Designing an antibody against HxsD

A single tyrosine projects from a helix of our target, the His-Xaa-Ser system protein HxsD from Proteus, and the starting antibody surrounds it with heavy-chain loops. Its ring offers a flat surface for packing, and its hydroxyl can form hydrogen bonds.

Target sequence: MNFDGKIRMRDIILDKAIYSQWVIRNSLYWMSIYSNWLLEETDEQWKITFKNNDESVLFEFNKLLNDYILREIIELKTGKFRESVINKVLASMNERLIT

Starting antibody Fv: VH: QVQLVQSGAEVKKPGASVKVSCKASGYTFTDYAIHWVRQAPGQGLEWVGWILPYDGDSFYAQKFRGRVTMTRDTSISTAYMELSRLRSDDTAVYYCARSGVSGTSGAFAFDPWGRGTLVTVSS VL: QAVLTQPPSVSGAPGQRVTISCTGSSSNSGGGLYVHWYQQLPGTAPKLLIYENDERPSGVPDRFSGSKSGTSASLAITGLQAEDEADYYCQSGDISLRAVVFGGGTQLTVL

In silico complex, binder last:
């Protein structure tokens, strides 16, 4: 642990099927204003640990996660239909709609 | 010798656009964020936004959304900021600055800064 | 929106100690936000002086120090020297508004 064993306060476990790397990375970058953090992963999960255990940290992190999920959904529907992506979708690939 | 070298001063008329460059050296360009901060003459520092050179993702301060675009070219380790529909109150020195992206140290702390690019908007 | 308030000016004689305050509003998590400090010499770009409240980057003399209590941060300069005459900015952010926030700056005069 980069915090010399002081990490502990709370582990946040998030499902990779719901939260993409892009959502996690952007949300955590903003959280650096509040707290140092660690990001670990398994094949199926993100594990986030914040040094600061204040309730507002979790509240703000959840707001960021929800906002970046919405941004990602909007991007898939409007900004990522470039010809190369559209051509792959039309070749029988299903584009995923995110919550 | 971590350095950010910015393009030279610009004089523009209201309604024009300006594109400022920021060339990084002495570190791995894609491992850090680049933030843009401006300072009007005799005034304080005002944050404009950031770009993550790794994938080109950017975030703009609300005041500049719709008028600012941040891009980069990783082959020459250079970040760009373009501000459109210029007004006289956009006259400022525009700085680029490096920020860490790690959750363990240095994120949202700016080191180093470029020397700044004076953009003058006058009719 | 978070506001960072600094005194407009402070002064001190060579060799003395000065402090510069940076006070945030209590509306953001009781002051859990990191504060960073910059020195801006006349006609130059800002230079990082202190980050994450009290960490000093390599090359910054140890007569510069930072501290934070609640929503108030402080930069201390001991052994004041003529070359310390500059503007000093604190910086933090507002996560709800997703903004980086600078204090208004403090002009330090060495008498």
């Amino acid at each position: 642990m980069n915090f010399d064993g002081k990490i502990r306060m709370r582990d946040i476990i998030l499902d990779k099927a719901i939260y993409s790397q892009w959502v996690i990375r952007n949300s955590l970058y903003w959280m650096s204003i509040y707290s140092n953090w660690l990001l670990e992963e398994t094949d199926e999960q993100w594990k986030i640990t914040f040094k600061n255990n204040d309730e507002s940290v979790l509240f703000e992190f959840n707001k960021l996660l929800n906002d970046y999920i919405l941004r990602e959904i909007i991007e898939l529907k409007t900004g990522k239909f470039r010809e190369s992506v559209i051509n792959k979708v039309l070749a029988s690939m299903n584009e995923r709609l995110i919550t | 010798q971590v350095q950010l070298v910015q393009s030279g001063a610009e004089v523009k008329k209201p309604g024009a656009s300006v594109k400022v460059s920021c060339k990084a050296s002495g570190y791995t360009f894609t491992d850090y964020a680049i933030h843009w901060v401006r300072q009007a003459p005799g005034q304080g520092l005002e944050w404009v936004g950031w770009i993550l050179p790794y994938d080109g993702d950017s975030f703009y301060a609300q005041k500049f959304r719709g008028r600012v675009t941040m891009t980069r070219d990783t082959s020459i380790s250079t970040a760009y900021m373009e501000l459109s529909r210029l007004r006289s109150d956009d006259t400022a020195v525009y700085y680029c600055a490096r920020s860490g992206v790690s959750g363990t140290s240095g994120a949202f702390a700016f080191d180093p800064w470029g020397r700044g690019t004076l953009v003058t908007v006058s009719s | 929106q978070a506001v960072l308030t600094q005194p407009p000016s402070v002064s001190g004689a060579p060799g003395q100690r000065v402090t510069i305050s940076c006070t945030g509003s209590s509306s953001n998590s009781g002051g859990g936000l990191y504060v960073h400090w910059y020195q801006q010499l006349p006609g130059t770009a800002p230079k990082l002086l202190i980050y994450e409240n009290d960490e000093r980057p390599s090359g910054v003399p140890d007569r510069f120090s930072g501290s934070k209590s609640g929503t108030s941060a402080s930069l201390a300069i001991t052994g004041l020297q003529a070359e310390d005459e500059a503007d000093y900015y604190c910086q933090s952010g507002d996560i709800s508004l997703r903004a980086v926030v600078f204090g208004g700056g403090t002009q330090l005069t060495v008498l």

Every structure and outcome here comes from computation, not measurement. Residues are numbered sequentially along each chain, not by an antibody scheme.

That tyrosine is target Tyr29. Beside it lie the hydrophobic Trp30 and Ile33, with Arg25 on one flank and Asn36 and Trp37 on the other. Each variant is made from the running best, initially the starting design, and its mutations are carried forward only if it improves on it.

Would you expect mutating heavy-chain glycine 103 to isoleucine to loosen the binder's hold?

Result: Yes, the predicted hold loosens. Gly103, in CDR-H3, makes a backbone-to-backbone hydrogen bond with target Trp37, whereas isoleucine finds no lasting contact. A branched side chain may prevent the loop from taking the shape that bond requires.

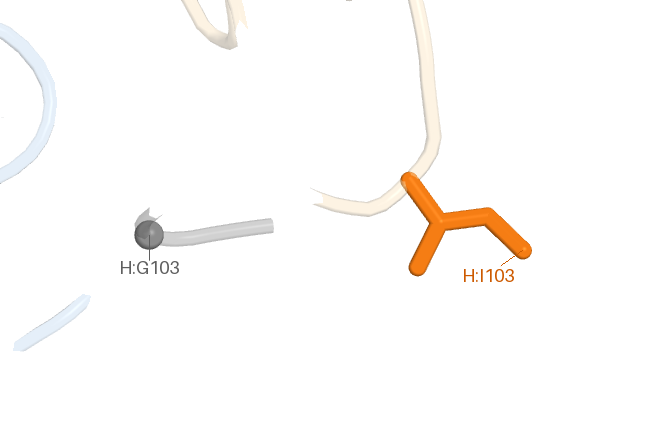
Heavy-chain glycine 103 to isoleucine, with the old residue in gray and the new in orange; target residues, blue in other close-ups, are too distant to draw. Only one of the repeated predictions is pictured each time, with dashes for its possible hydrogen bonds; the discussion ignores those that don't recur across predictions.

Will heavy-chain aspartate 55 to methionine, together with light-chain alanine 99 to arginine, let the binder engage more strongly?

Result: No, it is predicted to engage about as strongly. In CDR-H2, a salt bridge to target Arg25 becomes a packing contact, while heavy-chain Asp57 gains a hydrogen bond to target Asn26. Light-chain position 99 only grazes the target either way, and some CDR-H3 contact with target Tyr29 disappears. Gains and losses may cancel.

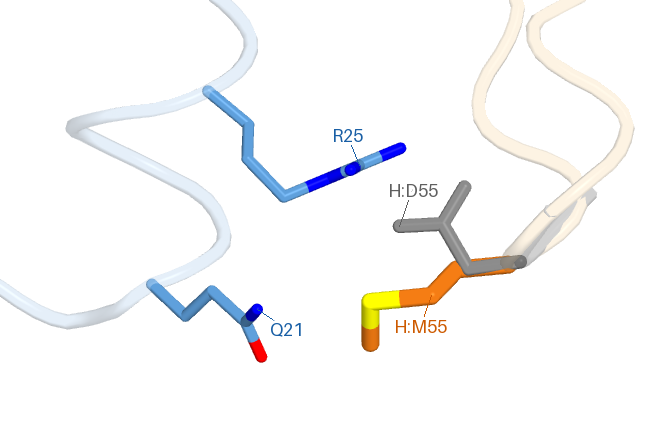
Heavy-chain aspartate 55 to methionine, with target Gln21 and Arg25.

Which word fits binding after heavy-chain leucine 52 to serine: stronger or weaker?

Result: Weaker, by prediction. This CDR-H2 leucine rests against target Tyr29, but serine merely brushes Asn26. The binder shifts, and CDR-H3 loses contacts with target Tyr29 and Trp37. A small polar residue probably leaves the tyrosine poorly enclosed.

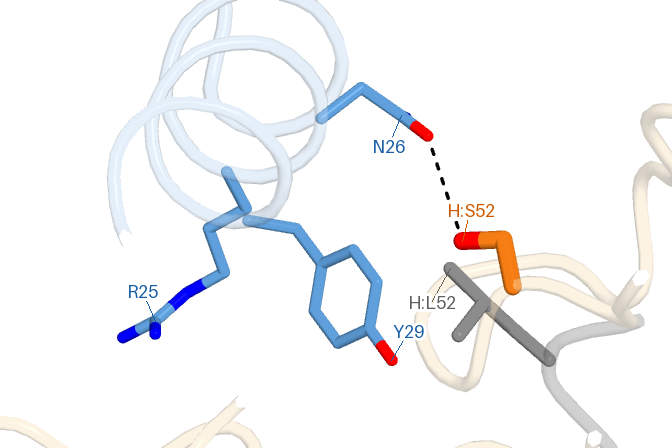
Heavy-chain leucine 52 to serine, with target Arg25, Asn26 and Tyr29.

Does heavy-chain valine 101 to phenylalanine give the target a stronger partner than the running best?

Result: No, a weaker one is predicted. This CDR-H3 valine sits against target Tyr29, while the larger phenylalanine only skims Tyr29 and Arg25. The ring seems not to fit where the valine did.

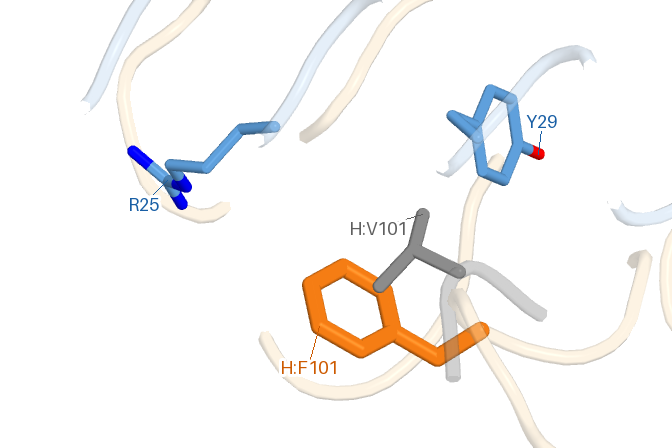
Heavy-chain valine 101 to phenylalanine, with target Arg25 and Tyr29.

After heavy-chain phenylalanine 108 to methionine, how well does the antibody bind?

Result: Less well than before, according to the model. Methionine still reaches target Tyr29, Trp30, Ser32 and Ile33, but its CDR-H3 neighbours lose contacts with target Tyr29 and Trp37. The rigid ring may brace the loop as a flexible chain cannot.

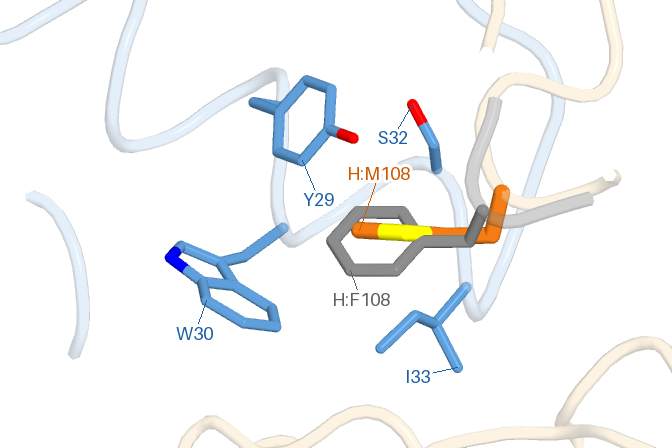
Heavy-chain phenylalanine 108 to methionine, with target Tyr29, Trp30, Ser32 and Ile33.

How would you summarise the consequence of light-chain glycine 93 to leucine?

Result: Greatly reduced predicted binding. This CDR-L3 glycine lies just within reach of target Ile33. With leucine, the antibody cannot be placed reliably, so there are no new contacts to interpret. Crowding is a plausible cause.

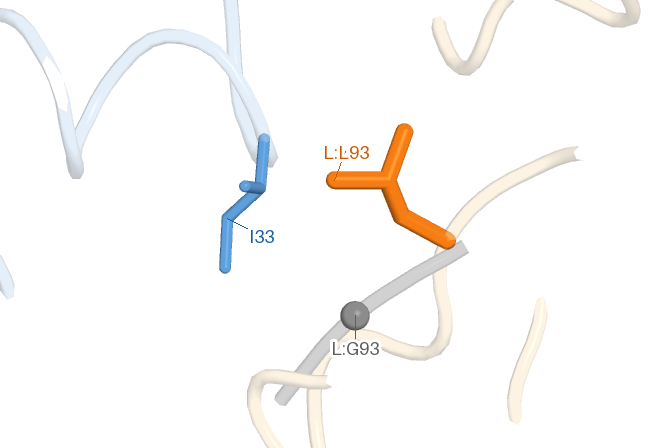
Light-chain glycine 93 to leucine, with target Ile33.

Would you expect heavy-chain aspartate 55 to serine to loosen the hold?

Result: No, the computed hold is essentially unchanged. Serine gives up the salt bridge to target Arg25 and makes no stable contact, while heavy-chain Asp57 again bonds to target Asn26. The bridge appears dispensable, perhaps because water competes well for charges at an interface's edge.

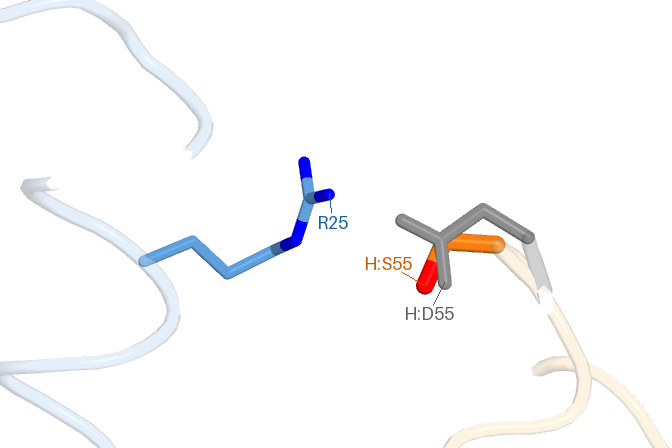
Heavy-chain aspartate 55 to serine, with target Arg25.

Will heavy-chain valine 101 to arginine let the binder engage more strongly?

Result: No, less strongly in the model. Arginine abandons valine's contact with target Tyr29, and heavy-chain Gly100 and Ala107 lose theirs too. Taken with the phenylalanine variant, this suggests a position suited to a compact nonpolar residue.

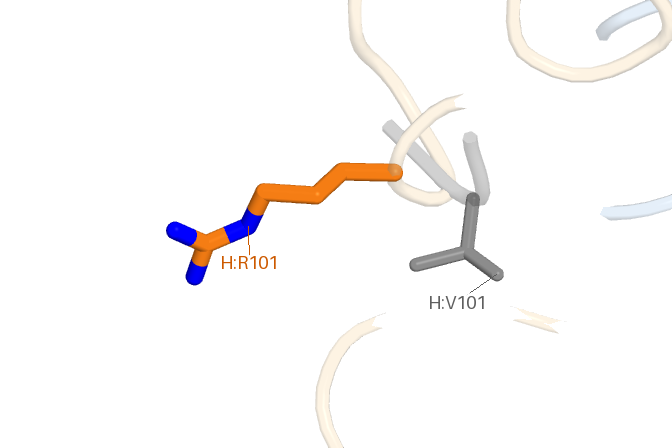
Heavy-chain valine 101 to arginine, with no target residue near enough to draw.

Stronger or weaker: which describes binding with heavy-chain leucine 52 to histidine?

Result: Weaker, as computed. Histidine leaves target Tyr29 and only grazes Arg25, and CDR-H3 loses the same contacts as with serine. Histidine has reasonable bulk, so its polarity may be the difficulty.

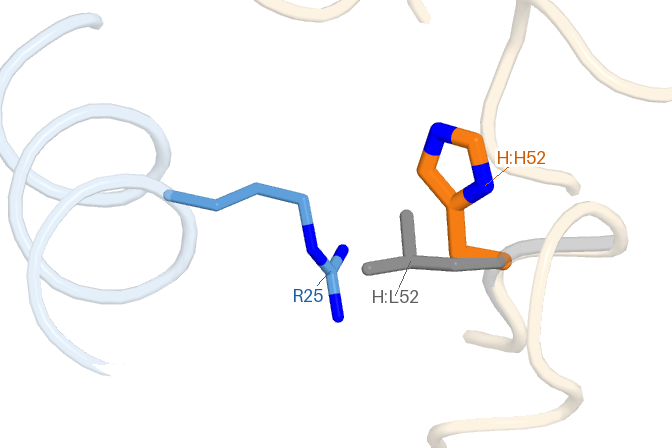
Heavy-chain leucine 52 to histidine, with target Arg25.

Do heavy-chain serine 105 to glycine and light-chain isoleucine 95 to valine together give the target a stronger partner?

Result: Yes, a stronger partner is predicted, and this variant becomes the running best. In CDR-H3, glycine lightly meets target Asn36, where serine had no stable contact. In CDR-L3, valine keeps target Ile33, Tyr34 and Leu64 and exchanges Glu60 for Trp30. A more pliable loop or a better hydrophobic fit could be responsible, but neither mutation is tested alone.

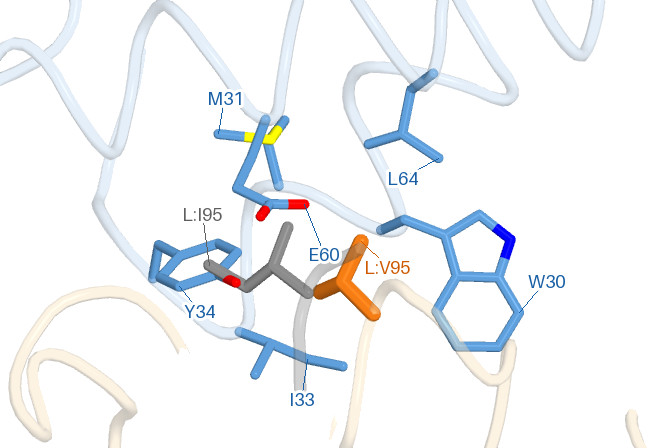
Light-chain isoleucine 95 to valine, with target residues including Trp30, Ile33, Tyr34, Glu60 and Leu64.

After heavy-chain leucine 52 to phenylalanine, how well does this binder bind?

Result: It is expected to bind better than before, and the mutation joins the running best. Leucine had come to lie against target Arg25 alone, whereas phenylalanine spans Arg25 and Tyr29. Given the serine and histidine outcomes, a broad nonpolar surface seems to suit this spot.

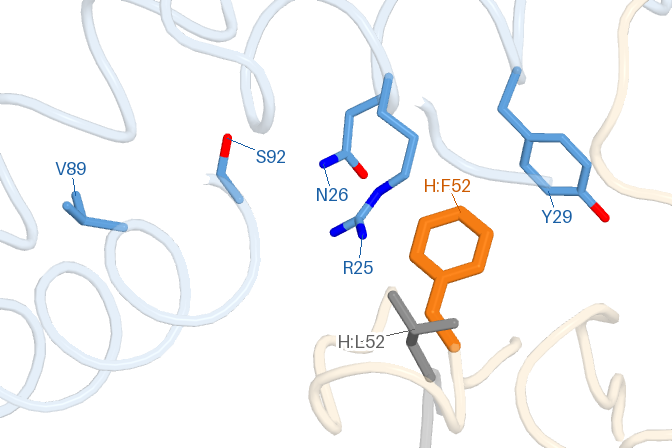
Heavy-chain leucine 52 to phenylalanine, with target Arg25, Asn26, Tyr29, Val89 and Ser92.

What, in brief, does heavy-chain glycine 105 to histidine do to binding?

Result: Predicted binding is reduced. Glycine's faint contact with target Asn36 disappears, and histidine makes none of its own. So small a loss hardly explains the outcome; backbone freedom may matter more.

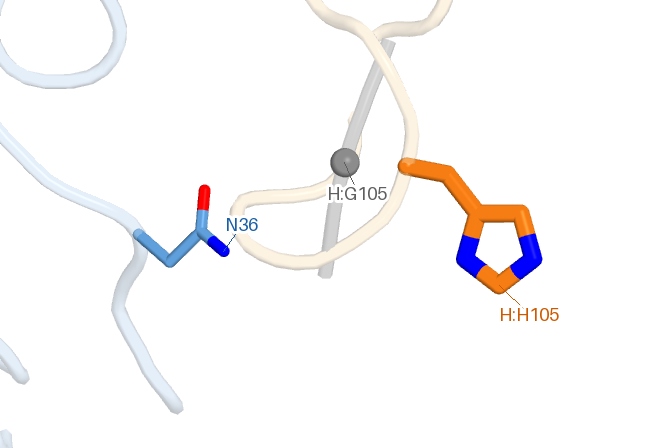
Heavy-chain glycine 105 to histidine, with target Asn36.

Would you expect heavy-chain phenylalanine 59 to leucine, with light-chain tyrosine 34 to tryptophan, to loosen the hold?

Result: Yes, the modelled hold loosens sharply. The CDR-H2 leucine still meets target Trp30. The CDR-L1 tryptophan keeps the backbone bond to target Ile33, but loses tyrosine's hydrogen bond to target Asn36 and its packing against target Ile33 and Tyr34. The light-chain losses are more visible, yet either mutation could contribute.

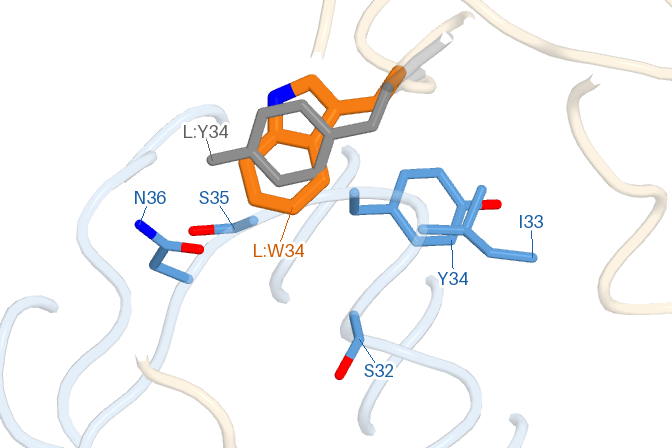
Light-chain tyrosine 34 to tryptophan, with target Ser32 through Asn36.

Will heavy-chain phenylalanine 108 to methionine, made in the present running best, let the binder engage more strongly?

Result: No, far less strongly, by prediction. Methionine retains target Tyr29 and Ile33 but lets go of Trp30 and Ser32. Heavy-chain Gly103 also loses its bond to target Trp37, and new contacts elsewhere evidently do not compensate. Again, the ring appears to support the whole loop.

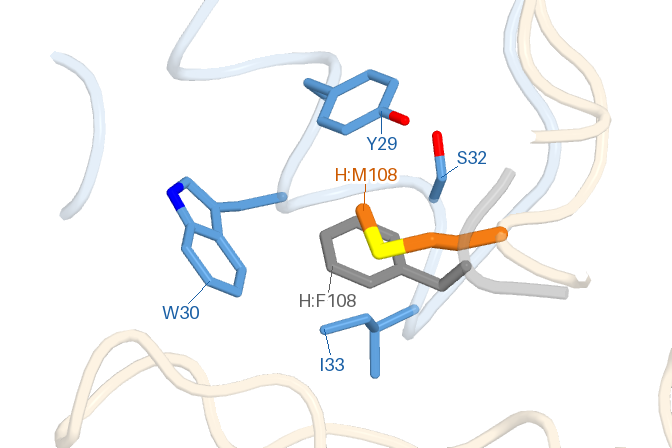
Heavy-chain phenylalanine 108 to methionine, with target Tyr29, Trp30, Ser32 and Ile33.

Which word would you pick for binding after heavy-chain glycine 103 to asparagine: stronger or weaker?

Result: Weaker, in the prediction. Asparagine lies against target Asn36 and Trp37 and bonds to the latter's backbone. However, glycine's backbone-to-backbone bond is gone, as is the bond from light-chain Tyr34 to target Asn36. As with isoleucine, adding a side chain seems to disturb a close backbone fit.

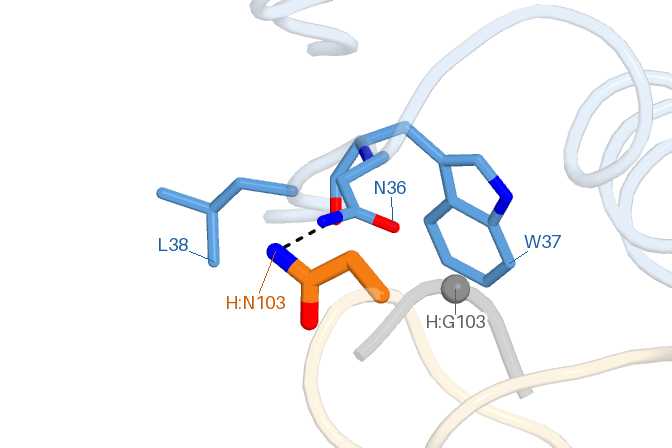
Heavy-chain glycine 103 to asparagine, with target Asn36, Trp37 and Leu38.

Does heavy-chain phenylalanine 108 to methionine, paired with light-chain glycine 30 to arginine, give the target a stronger partner?

Result: No, a weaker one is expected. Methionine again loses target Trp30 and Ser32, and the backbone bond to target Trp37 breaks. The CDR-L1 arginine brushes target Asp54 and Ser56, where glycine had no lasting contact. The decline is smaller than with methionine alone, so arginine may offset some of it, though the binder also shifts position.

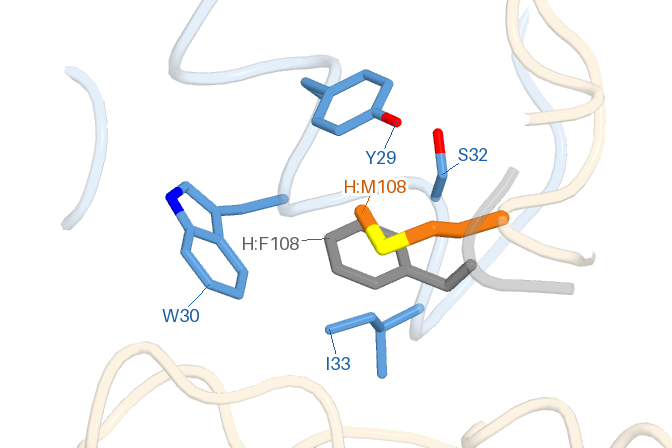
Heavy-chain phenylalanine 108 to methionine, with target Tyr29, Trp30, Ser32 and Ile33.

After heavy-chain glycine 103 to threonine and light-chain arginine 98 to methionine, how well does the antibody bind?

Result: The model suggests less well than before. Threonine loses the backbone bond to target Trp37, and light-chain Tyr34 parts from target Asn36. In CDR-L3, methionine packs against target Trp30, Tyr68 and Arg71, removing a repulsion with Arg71 but also a salt bridge to Asp67. The effects cannot be separated, although the other position 103 variants make threonine a suspect.

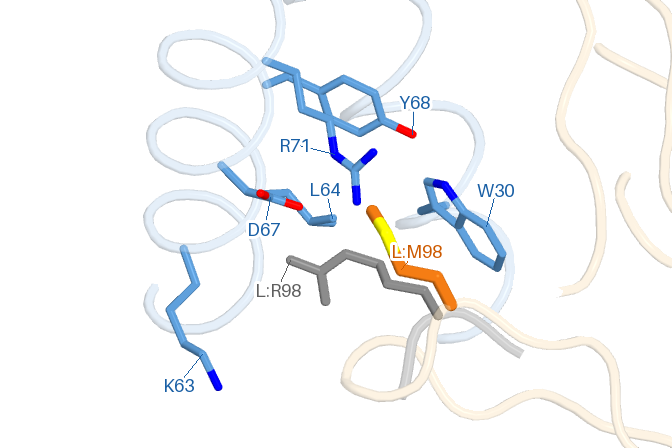
Light-chain arginine 98 to methionine, with target residues including Trp30, Asp67, Tyr68 and Arg71.

The overall best design carries heavy-chain leucine 52 to phenylalanine, heavy-chain serine 105 to glycine and light-chain isoleucine 95 to valine. It is predicted to bind far better than the start, with a confidently modelled interface in which CDR-H2 also reaches target Lys88, Ala91 and Glu95.

Final sequence: VH: QVQLVQSGAEVKKPGASVKVSCKASGYTFTDYAIHWVRQAPGQGLEWVGWIFPYDGDSFYAQKFRGRVTMTRDTSISTAYMELSRLRSDDTAVYYCARSGVSGTGGAFAFDPWGRGTLVTVSS VL: QAVLTQPPSVSGAPGQRVTISCTGSSSNSGGGLYVHWYQQLPGTAPKLLIYENDERPSGVPDRFSGSKSGTSASLAITGLQAEDEADYYCQSGDVSLRAVVFGGGTQLTVL

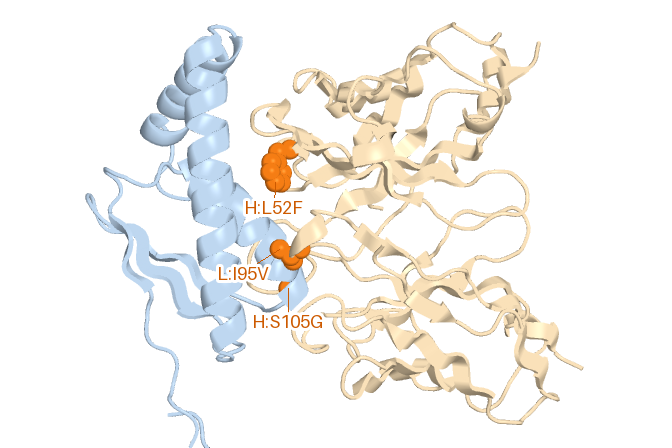
The final complex, with the target in pale blue, the binder in pale orange and the changed side chains as orange spheres.

What, then, does this target want? The predictions favor enclosing target Tyr29 with heavy-chain aromatic rings at 52 and 108 and a compact valine at 101, while heavy-chain His35 and Ser99 supply hydrogen bonds. Heavy-chain Trp47, Trp50 and Phe59 and light-chain Val95 give target Trp30 its hydrophobic cover. Near target Asn36 and Trp37, the favored design has glycines at heavy-chain 103 and 105 and a hydrogen-bonding tyrosine at light-chain 34.

The predictions discourage polar residues at heavy-chain 52, bulky ones at 101, methionine at 108, and side chains added at heavy-chain 103 or 105 or light-chain 93. Heavy-chain 55 tolerates losing its charge in the starting design, which suggests that snug packing and loop shape matter more here than that salt bridge.